A lysine on a helix is the most distinctive residue of this site, offering a binder both a positive charge and a long hydrocarbon stem. It belongs to a Mor transcription activator domain-containing protein from Brochothrix thermosphacta, approached here by a nanobody. Nothing has been tested at the bench: all structures and effects on binding are computed.

Target sequence: MLEDKKAWNTVYKEIANYIGEEKTIRLFNAYKGTNIAFPMRLISRESVKKIIASGHPERSVNQLAVETGYSERNIRRLIKELKLESIEVLDNEHVL

Starting nanobody: QVQLVESGGGLVQAGGSLRLSCAASGRLSILANVGWFRQAPGKEREFVAVVDWADDETDYAHSVKGRFTISRDNAKNTVYLQMNSLKPEDTAVYYCAVLRIIGIGRGRLYWGQGTQVTVSS

This is the structural model for those sequences.
């Protein structure tokens, strides 16, 4: 029975320790019948790209990694994506 | 805004070497790529070399690989182009350029005034 948390799968028991049983049941009902995987990071890649692009230009890769919870390797990858996206836009606009 | 000043151009005999410098005003960040382009008389401007300011990754035009080396001095905000084994076909005005990311899908490109390199036979 959904109200008996002893019968719940472990992940839902753990979630309930943080948000309570009622909210956990609401979360389960929103997604039941589907297969979901939680990303390792709360902050999305696109949001991190926005932080990088709009942030103070003196931030280092290390500082961005600490602030976002992303690895330095992933931060460097996102910077390269931003640069490629900028080059492609410039080429399409024939700016030069 | 970024201002770029090239130096180090000149006249050199084939087989010789030159080192170009490009000093940037203001601090360059991990959001920048800095490179060199060149334009020979009667030709379109062409890519020569680039360095990624975030991780020092470099790339080169095929025609200069093995002969030219791009490098940087972060403390001086300066990019160098070491040109070895120069050929008459390397004769061109060499321009420094900075691409700076200013937003998602938005970059700004800054150019220097150019420095003449002439390679005599």
């Amino acid at each position: 029975m959904l109200e008996d948390k002893k019968a719940w799968n472990t992940v839902y028991k753990e979630i309930a320790n943080y948000i309570g049983e009622e909210k956990t049941i609401r979360l389960f009902n929103a997604y039941k019948g589907t297969n979901i995987a939680f990303p390792m990071r709360l902050i999305s890649r696109e949001s991190v790209k926005k932080i990088i692009a709009s942030g103070h230009p003196e931030r280092s890769v290390n500082q961005l990694a600490v602030e976002t919870g992303y690895s330095e390797r992933n931060i460097r990858r996102l910077i390269k994506e931003l640069k490629l996206e900028s080059i492609e836009v410039l080429d399409n606009e024939h700016v030069l | 805004q970024v201002q770029l000043v090239e130096s180090g151009g000149g006249l050199v005999q084939a087989g010789g070497s030159l080192r170009l410098s490009c000093a940037a005003s203001g601090r360059l960040s991990i959001l920048a790529n800095v490179g060199w382009f060149r334009q020979a008389p009667g030709k379109e401007r062409e890519f020569v070399a680039v360095v990624d300011w975030a991780d020092d990754e470099t790339d080169y035009a095929h025609s200069v690989k093995g002969r030219f080396t791009i490098s940087r001095d972060n403390a001086k905000n300066t990019v160098y182009l070491q040109m070895n084994s120069l050929k008459p076909e390397d004769t061109a005005v060499y321009y420094c350029a900075v691409l700076r990311i200013i937003g998602i899908g938005r970059g700004r490109l800054y150019w220097g005034q150019g420095t003449q390199v002439t390679v005599s036979s």

Numbering runs sequentially along each chain, without an antibody scheme. The lysine is the target's Lys83, and the binder's CDR1, CDR2 and CDR3 loops all reach it. Each mutant carries replacements in the binder and is compared with the template, the best design so far, which stays unless a mutant improves on it.

## Mutant 1

The CDR1 replacements p.Ile30Met and p.Leu31Lys are predicted to weaken binding greatly. In the template, Ile30 rests on the target's Val61 and Ile79 and hydrogen-bonds through its backbone to Lys83, while Leu31 covers target Ile52. The mutant has no reliable pose. A charge on this hydrophobic surface is a plausible cause, though methionine may contribute.

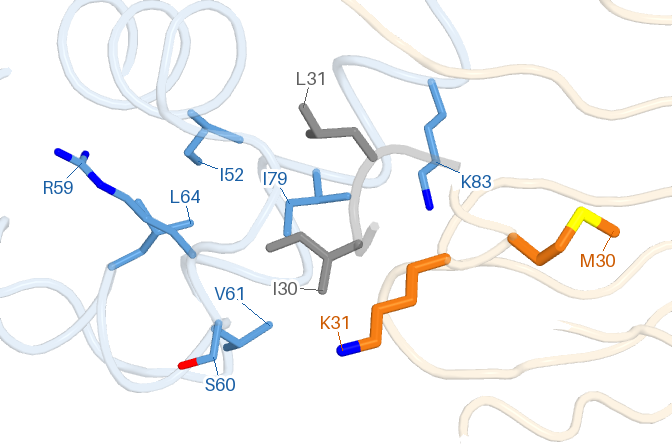
p.Ile30Met and p.Leu31Lys laid onto the template's pose near target Ile52, Val61 and Ile79, with old side chains gray, new ones orange and target residues blue. The close-ups each come from a single predicted structure, whose polar contacts are dashed; the discussion ignores those that don't recur across predictions.

## Mutant 2

With p.Asp52Gly in CDR2 and p.Arg106Lys in CDR3, predicted binding is much weaker. The binder's Asp52 forms salt bridges with the target's Lys80 and Lys83, whereas Arg106 only grazes target Ser86. No dependable complex emerges, and the missing carboxylate is the likelier reason.

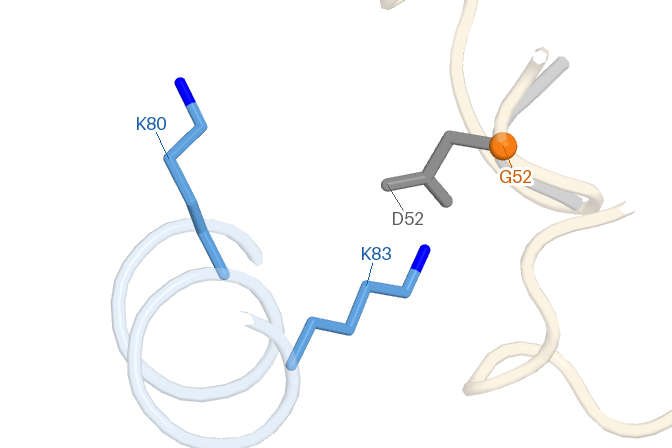
p.Asp52Gly beside target Lys80 and Lys83.

## Mutant 3

Combining p.Leu31Met with p.Ile104Val leaves predicted binding essentially unchanged. Met31 keeps the contact with target Ile52 and adds Leu82. In CDR3, Val104 retains the target's Lys50, gives up Lys49 and Ala53, and also reaches Leu82. Gains and losses may balance, and neither replacement is kept.

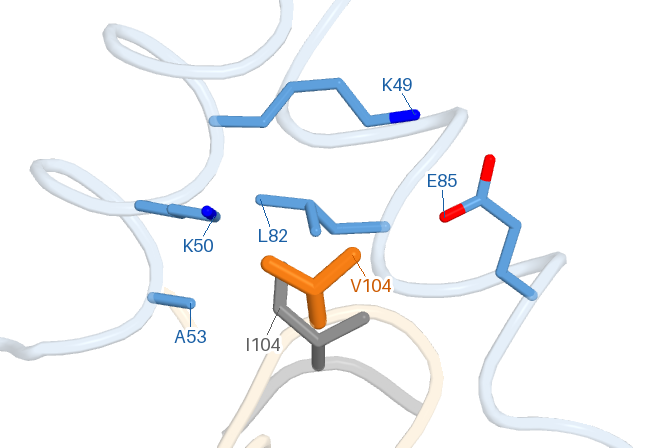
p.Ile104Val among target Lys49, Lys50, Ala53 and Leu82.

## Mutant 4

Together, p.Asn33Thr in CDR1 and p.Ile101Val in CDR3 are predicted to strengthen binding. Asn33 hydrogen-bonds to the target's Lys83 and lies against it, but Thr33 hardly meets it. Val101 sits on target Leu82 and Lys83, as the isoleucine does. These contacts do not explain the gain, and neither replacement can be credited alone. Both enter the template.

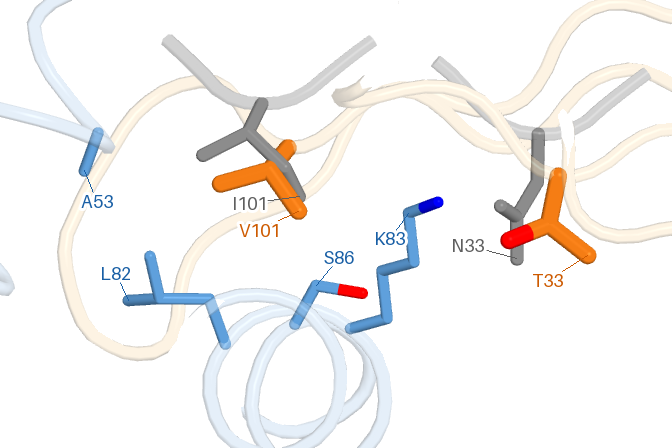
p.Ile101Val and p.Asn33Thr near target Leu82 and Lys83.

## Mutant 5

Predicted binding is far weaker with p.Ala54Gln in CDR2 and p.Gly103Tyr in CDR3. The template's Ala54 makes a backbone hydrogen bond to target Arg76, and Gly103 brushes target Ala53. The mutant cannot be placed with confidence. Glutamine may be too polar near the target's Ile79, or tyrosine may disturb a loop that relies on glycine.

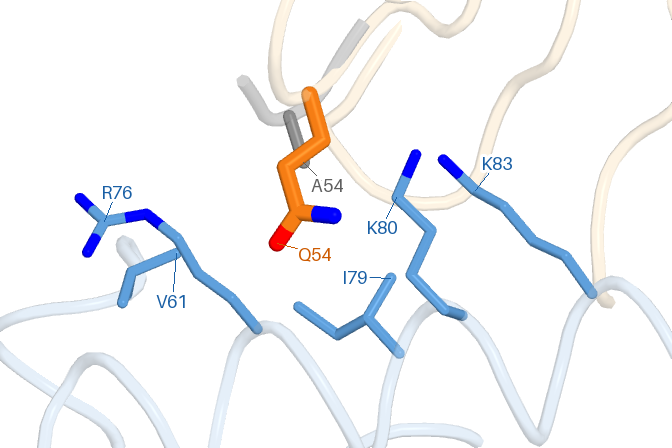
p.Ala54Gln near target Arg76, Ile79 and Lys80.

## Mutant 6

The pair p.Ile30Gln and p.Ile104Phe is predicted to weaken binding sharply. Glutamine puts a polar amide where Ile30 meets the target's Val61 and Ile79, and phenylalanine brings a rigid ring where Ile104 lies along target Lys49 and Lys50. Either mismatch could explain why no convincing pose remains.

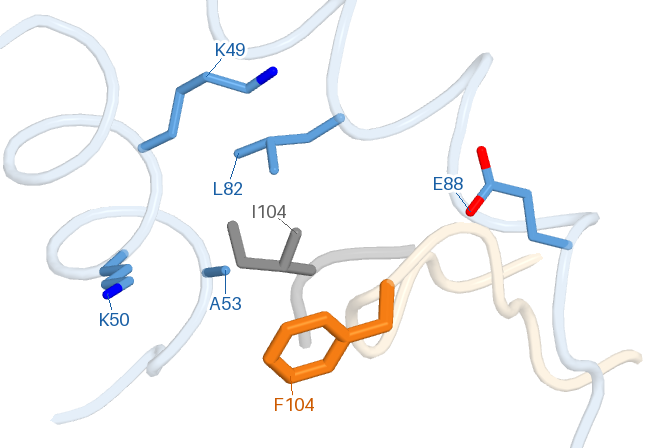
p.Ile104Phe laid onto the template's pose by target Lys49, Lys50 and Ala53.

## Mutant 7

In CDR3, p.Ile102Thr and p.Arg108Tyr give weaker predicted binding. Position 102 skims target Ala53 before and after, losing only a faint touch on Asp91. Tyr108 still leans on the target's Asp91 but cannot form the arginine's salt bridge, which probably accounts for some of the decline.

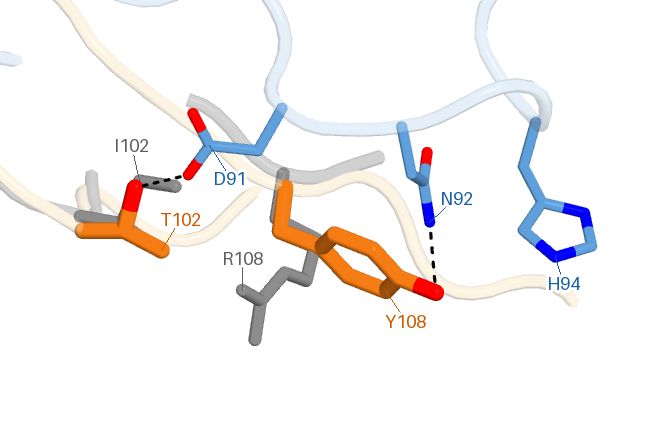
p.Arg108Tyr and p.Ile102Thr with target Asp91, Asn92 and His94.

## Mutant 8

Two other CDR3 replacements, p.Ile102Phe and p.Tyr110Trp, are predicted to weaken binding. Phe102 makes only glancing contact with target Ala53 and loses the slight touch on Asp91. Neither residue at binder position 110 engages the target steadily. The larger rings add no packing, but the contacts say little about the loss.

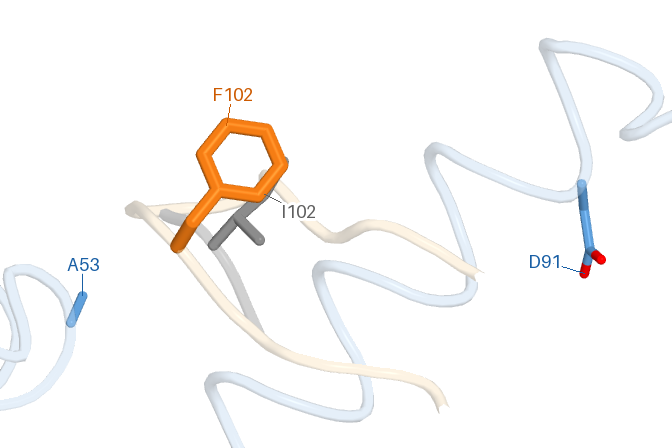
p.Ile102Phe near target Ala53 and Asp91.

## Mutant 9

Predicted binding is weaker when p.Asp55Trp in CDR2 joins p.Leu99Tyr in CDR3. Trp55 exchanges a salt bridge with the target's Lys80 for packing against Arg76 and Ile79. Tyr99 turns light contacts into firmer ones with target Ser86 and Ile87, including a hydrogen bond to the Ile87 backbone. Meanwhile, the binder's Asp52 loses its bridge to Lys80 and its packing on Lys83. The added surface apparently cannot repay the disrupted charge pairing.

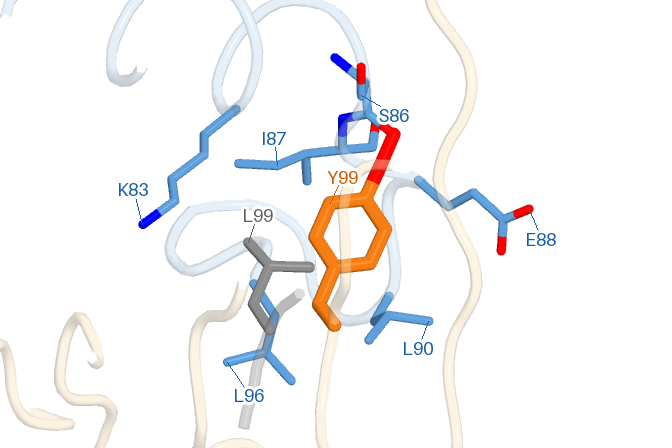
p.Leu99Tyr beside target Ser86, Ile87 and Leu90.

## Mutant 10

For p.Ser29Ala in CDR1 with p.Gly105Pro in CDR3, predicted binding is much weaker. Ser29 scarcely reaches target Glu58, but Gly105 shares a backbone hydrogen bond with target Val89. Proline has no amide hydrogen and restricts the backbone, so it may spoil that pairing. The mutant's placement is uncertain.

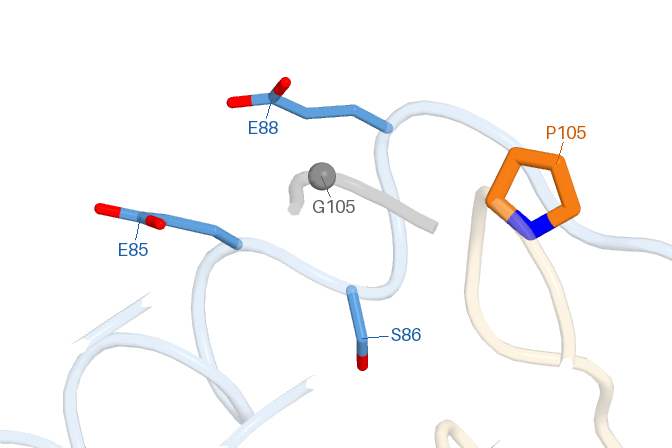
p.Gly105Pro laid onto the template's pose near target Glu85, Ser86 and Glu88.

## Mutant 11

Introducing p.Trp53Tyr in CDR2 and p.Gly103Pro in CDR3 is predicted to weaken binding severely. The original residues only graze the target, at Lys83 and Ala53 respectively, so direct contacts hardly explain the lack of a credible pose. As in mutant 5, losing Gly103 may alter the loop's shape.

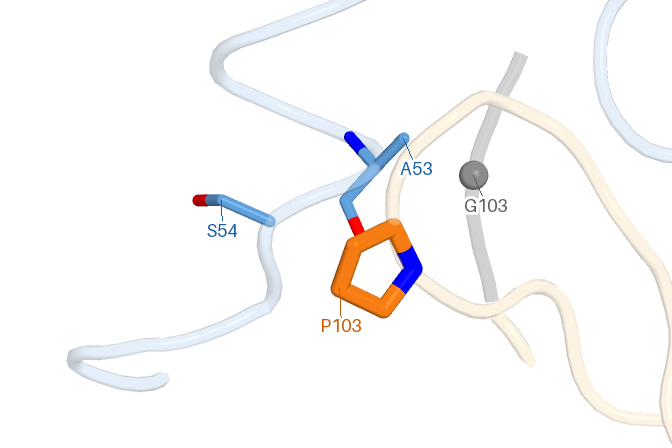
p.Gly103Pro next to target Ala53 and Ser54.

## Mutant 12

The replacements p.Leu31Ile in CDR1 and p.Leu109Ile in CDR3 make predicted binding weaker. Ile31 still covers the target's Ile52. Ile109 settles on target Leu90, whereas leucine lightly touches Leu90, Asp91 and Asn92. The contacts show no clear defect, although moving a branch closer to the backbone could change the fit at position 31.

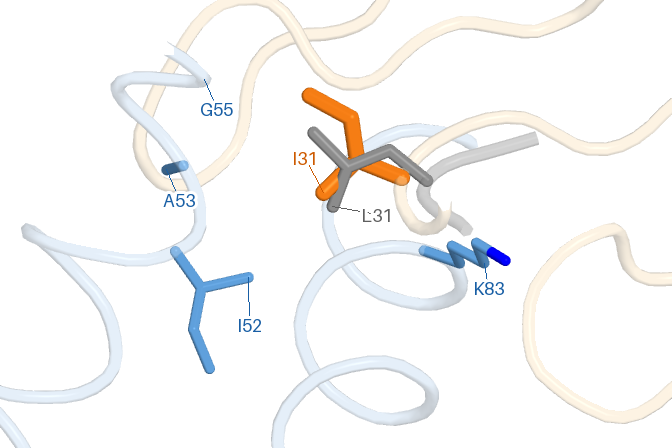
p.Leu31Ile near target Ile52 and Ala53.

## Mutant 13

With p.Val101Asp and p.Gly103Met, both in CDR3, predicted binding falls steeply. Val101 lies against the target's Leu82 and Lys83, and an aspartate there would risk burying a charge despite the neighboring lysine. Gly103 is also lost again, so either replacement could be why no reliable pose is found.

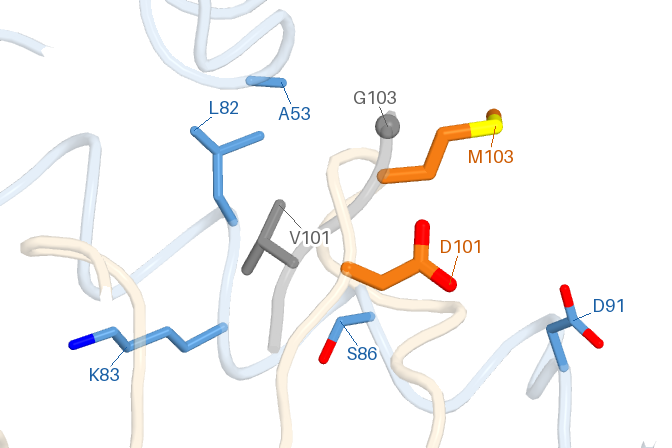
p.Val101Asp and p.Gly103Met laid onto the template's pose near target Ala53, Leu82 and Lys83.

## Mutant 14

The CDR3 pair p.Gly105Lys and p.Arg108Tyr is predicted to weaken binding greatly. It changes the glycine that bonds to the target's Val89 backbone and the arginine that pairs with target Asp91, leaving no trustworthy pose. Tyr108 accompanies a milder loss in mutant 7, which suggests that position 105 needs glycine's smallness or flexibility.

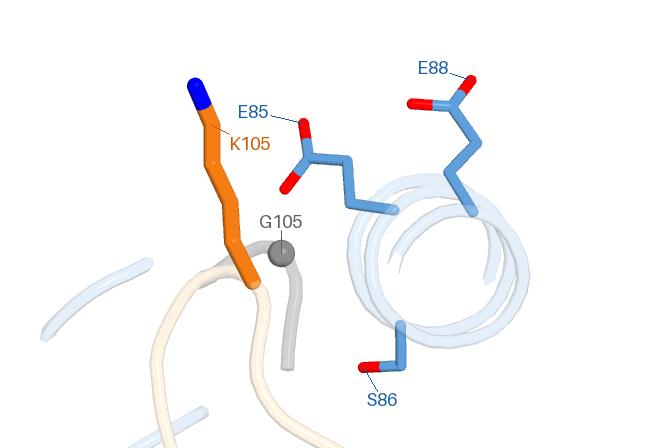
p.Gly105Lys near target Glu85, Ser86 and Glu88.

## Mutant 15

Predicted binding is far weaker with p.Leu31Ile and p.Tyr110Ile. The template's Leu31 rests on target Ile52, while Tyr110 has no steady partner on the target. The mutant yields no dependable complex, although Ile31 keeps its contact in mutant 12. Tyr110 may therefore support the binder's own CDR3 structure.

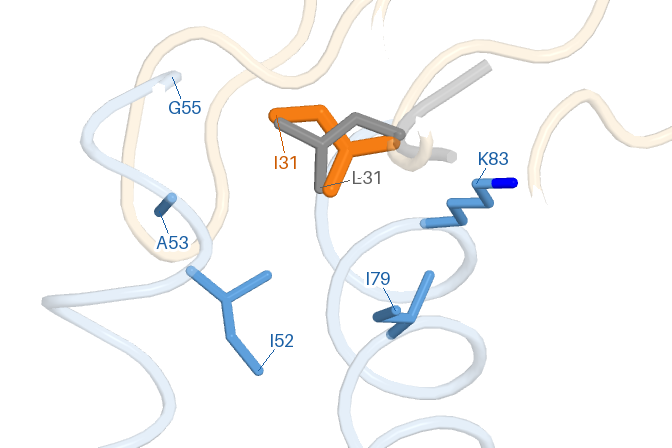
p.Leu31Ile with target Ile52, Ala53 and Ile79.

## Mutant 16

Pairing p.Leu31Ser with p.Leu109Arg gives much weaker predicted binding. Ser31 leaves the target's Ile52 and only brushes Ile79 and Lys83. Arg109, unlike the lightly touching leucine, rests on target Val89, makes backbone hydrogen bonds with Leu90 and Asn92, and forms a salt bridge with Asp91.

The pose shifts, however. Binder residues Ile30, Thr33 and Gly105 find new contacts with target Ser60, Lys83 and Ile87, respectively. The binder's Arg27 loses a salt bridge to target Glu58, Ile30 its backbone bond to Lys83, and Asp52 its packing on Lys83. The new polar contacts seem a poor exchange for the original seating.

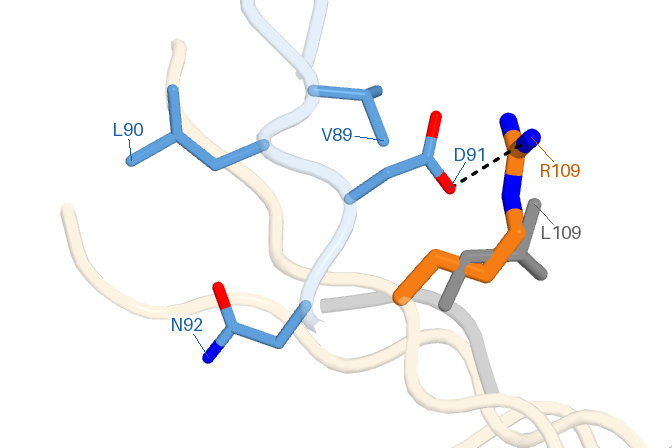
p.Leu109Arg beside target Val89, Leu90, Asp91 and Asn92.

## Mutant 17

Together, p.Ala54Leu in CDR2 and p.Leu109Val in CDR3 are predicted to strengthen binding greatly. Leu54 trades a backbone hydrogen bond with the target's Arg76 for packing against Arg76, Ile79 and Lys80. The hydrocarbon stems of the two basic residues plausibly suit leucine better than the glutamine of mutant 5.

Val109 replaces faint contacts with packing on target Leu90, Val95 and Leu96, and the binder's Leu99 and framework Phe37 now meet Leu96 too. Valine may leave room for the target's tail that leucine, isoleucine and arginine do not. Neither replacement is tested alone, and both are kept.

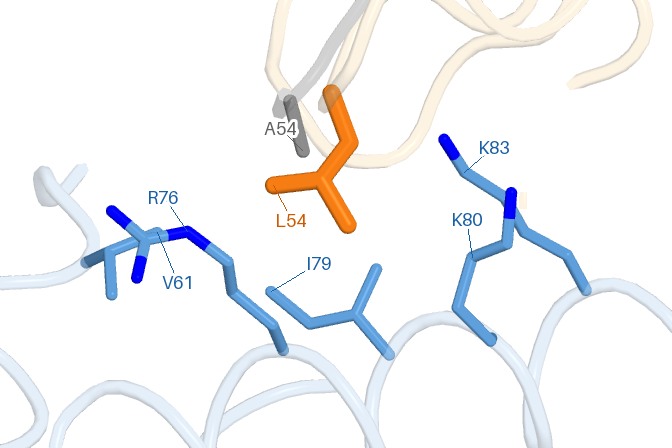
p.Ala54Leu against target Arg76, Ile79 and Lys80.

## The design and its site

Mutant 17 is the best design overall, carrying p.Asn33Thr, p.Ala54Leu, p.Ile101Val and p.Leu109Val. Its predicted binding is much stronger than that of the starting nanobody, and the modelled interface is moderately confident.

Final nanobody: QVQLVESGGGLVQAGGSLRLSCAASGRLSILATVGWFRQAPGKEREFVAVVDWLDDETDYAHSVKGRFTISRDNAKNTVYLQMNSLKPEDTAVYYCAVLRVIGIGRGRVYWGQGTQVTVSS

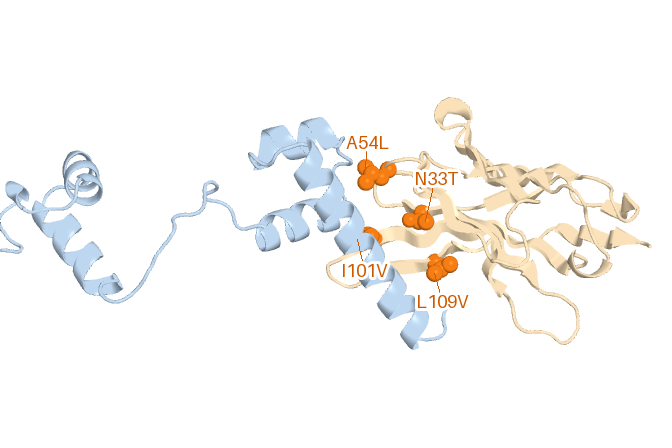
The whole final complex, with the target pale blue, the binder pale orange and side chains that differ from the start as orange spheres.

The predictions favor a binder that surrounds the target's Lys80 and Lys83. Binder Asp52 pairs with both, Asp55 and Glu57 pair with Lys80, and the backbones of Ile30 and Ala32 hydrogen-bond to Lys83.

Around these charges, they favor aliphatic side chains: binder Ile30 and Leu54 on target Ile79, Val101 on Ala53, Leu82 and Lys83, and Ile104 along Lys49 and Lys50. Position 31 appears to suit leucine or methionine. The target's tail, at Leu90, Val95 and Leu96, takes a compact valine at binder position 109, with Leu99 and Phe37 also meeting Leu96.

Because the replacements come in pairs, the cautions are inferences. The predictions argue against putting polar or charged groups on the hydrophobic patches, removing the acids that face the lysines, or adding aromatic bulk. They also favor keeping the binder's Gly103, Gly105, Arg108 and Tyr110, even though none is a main contact in the final model.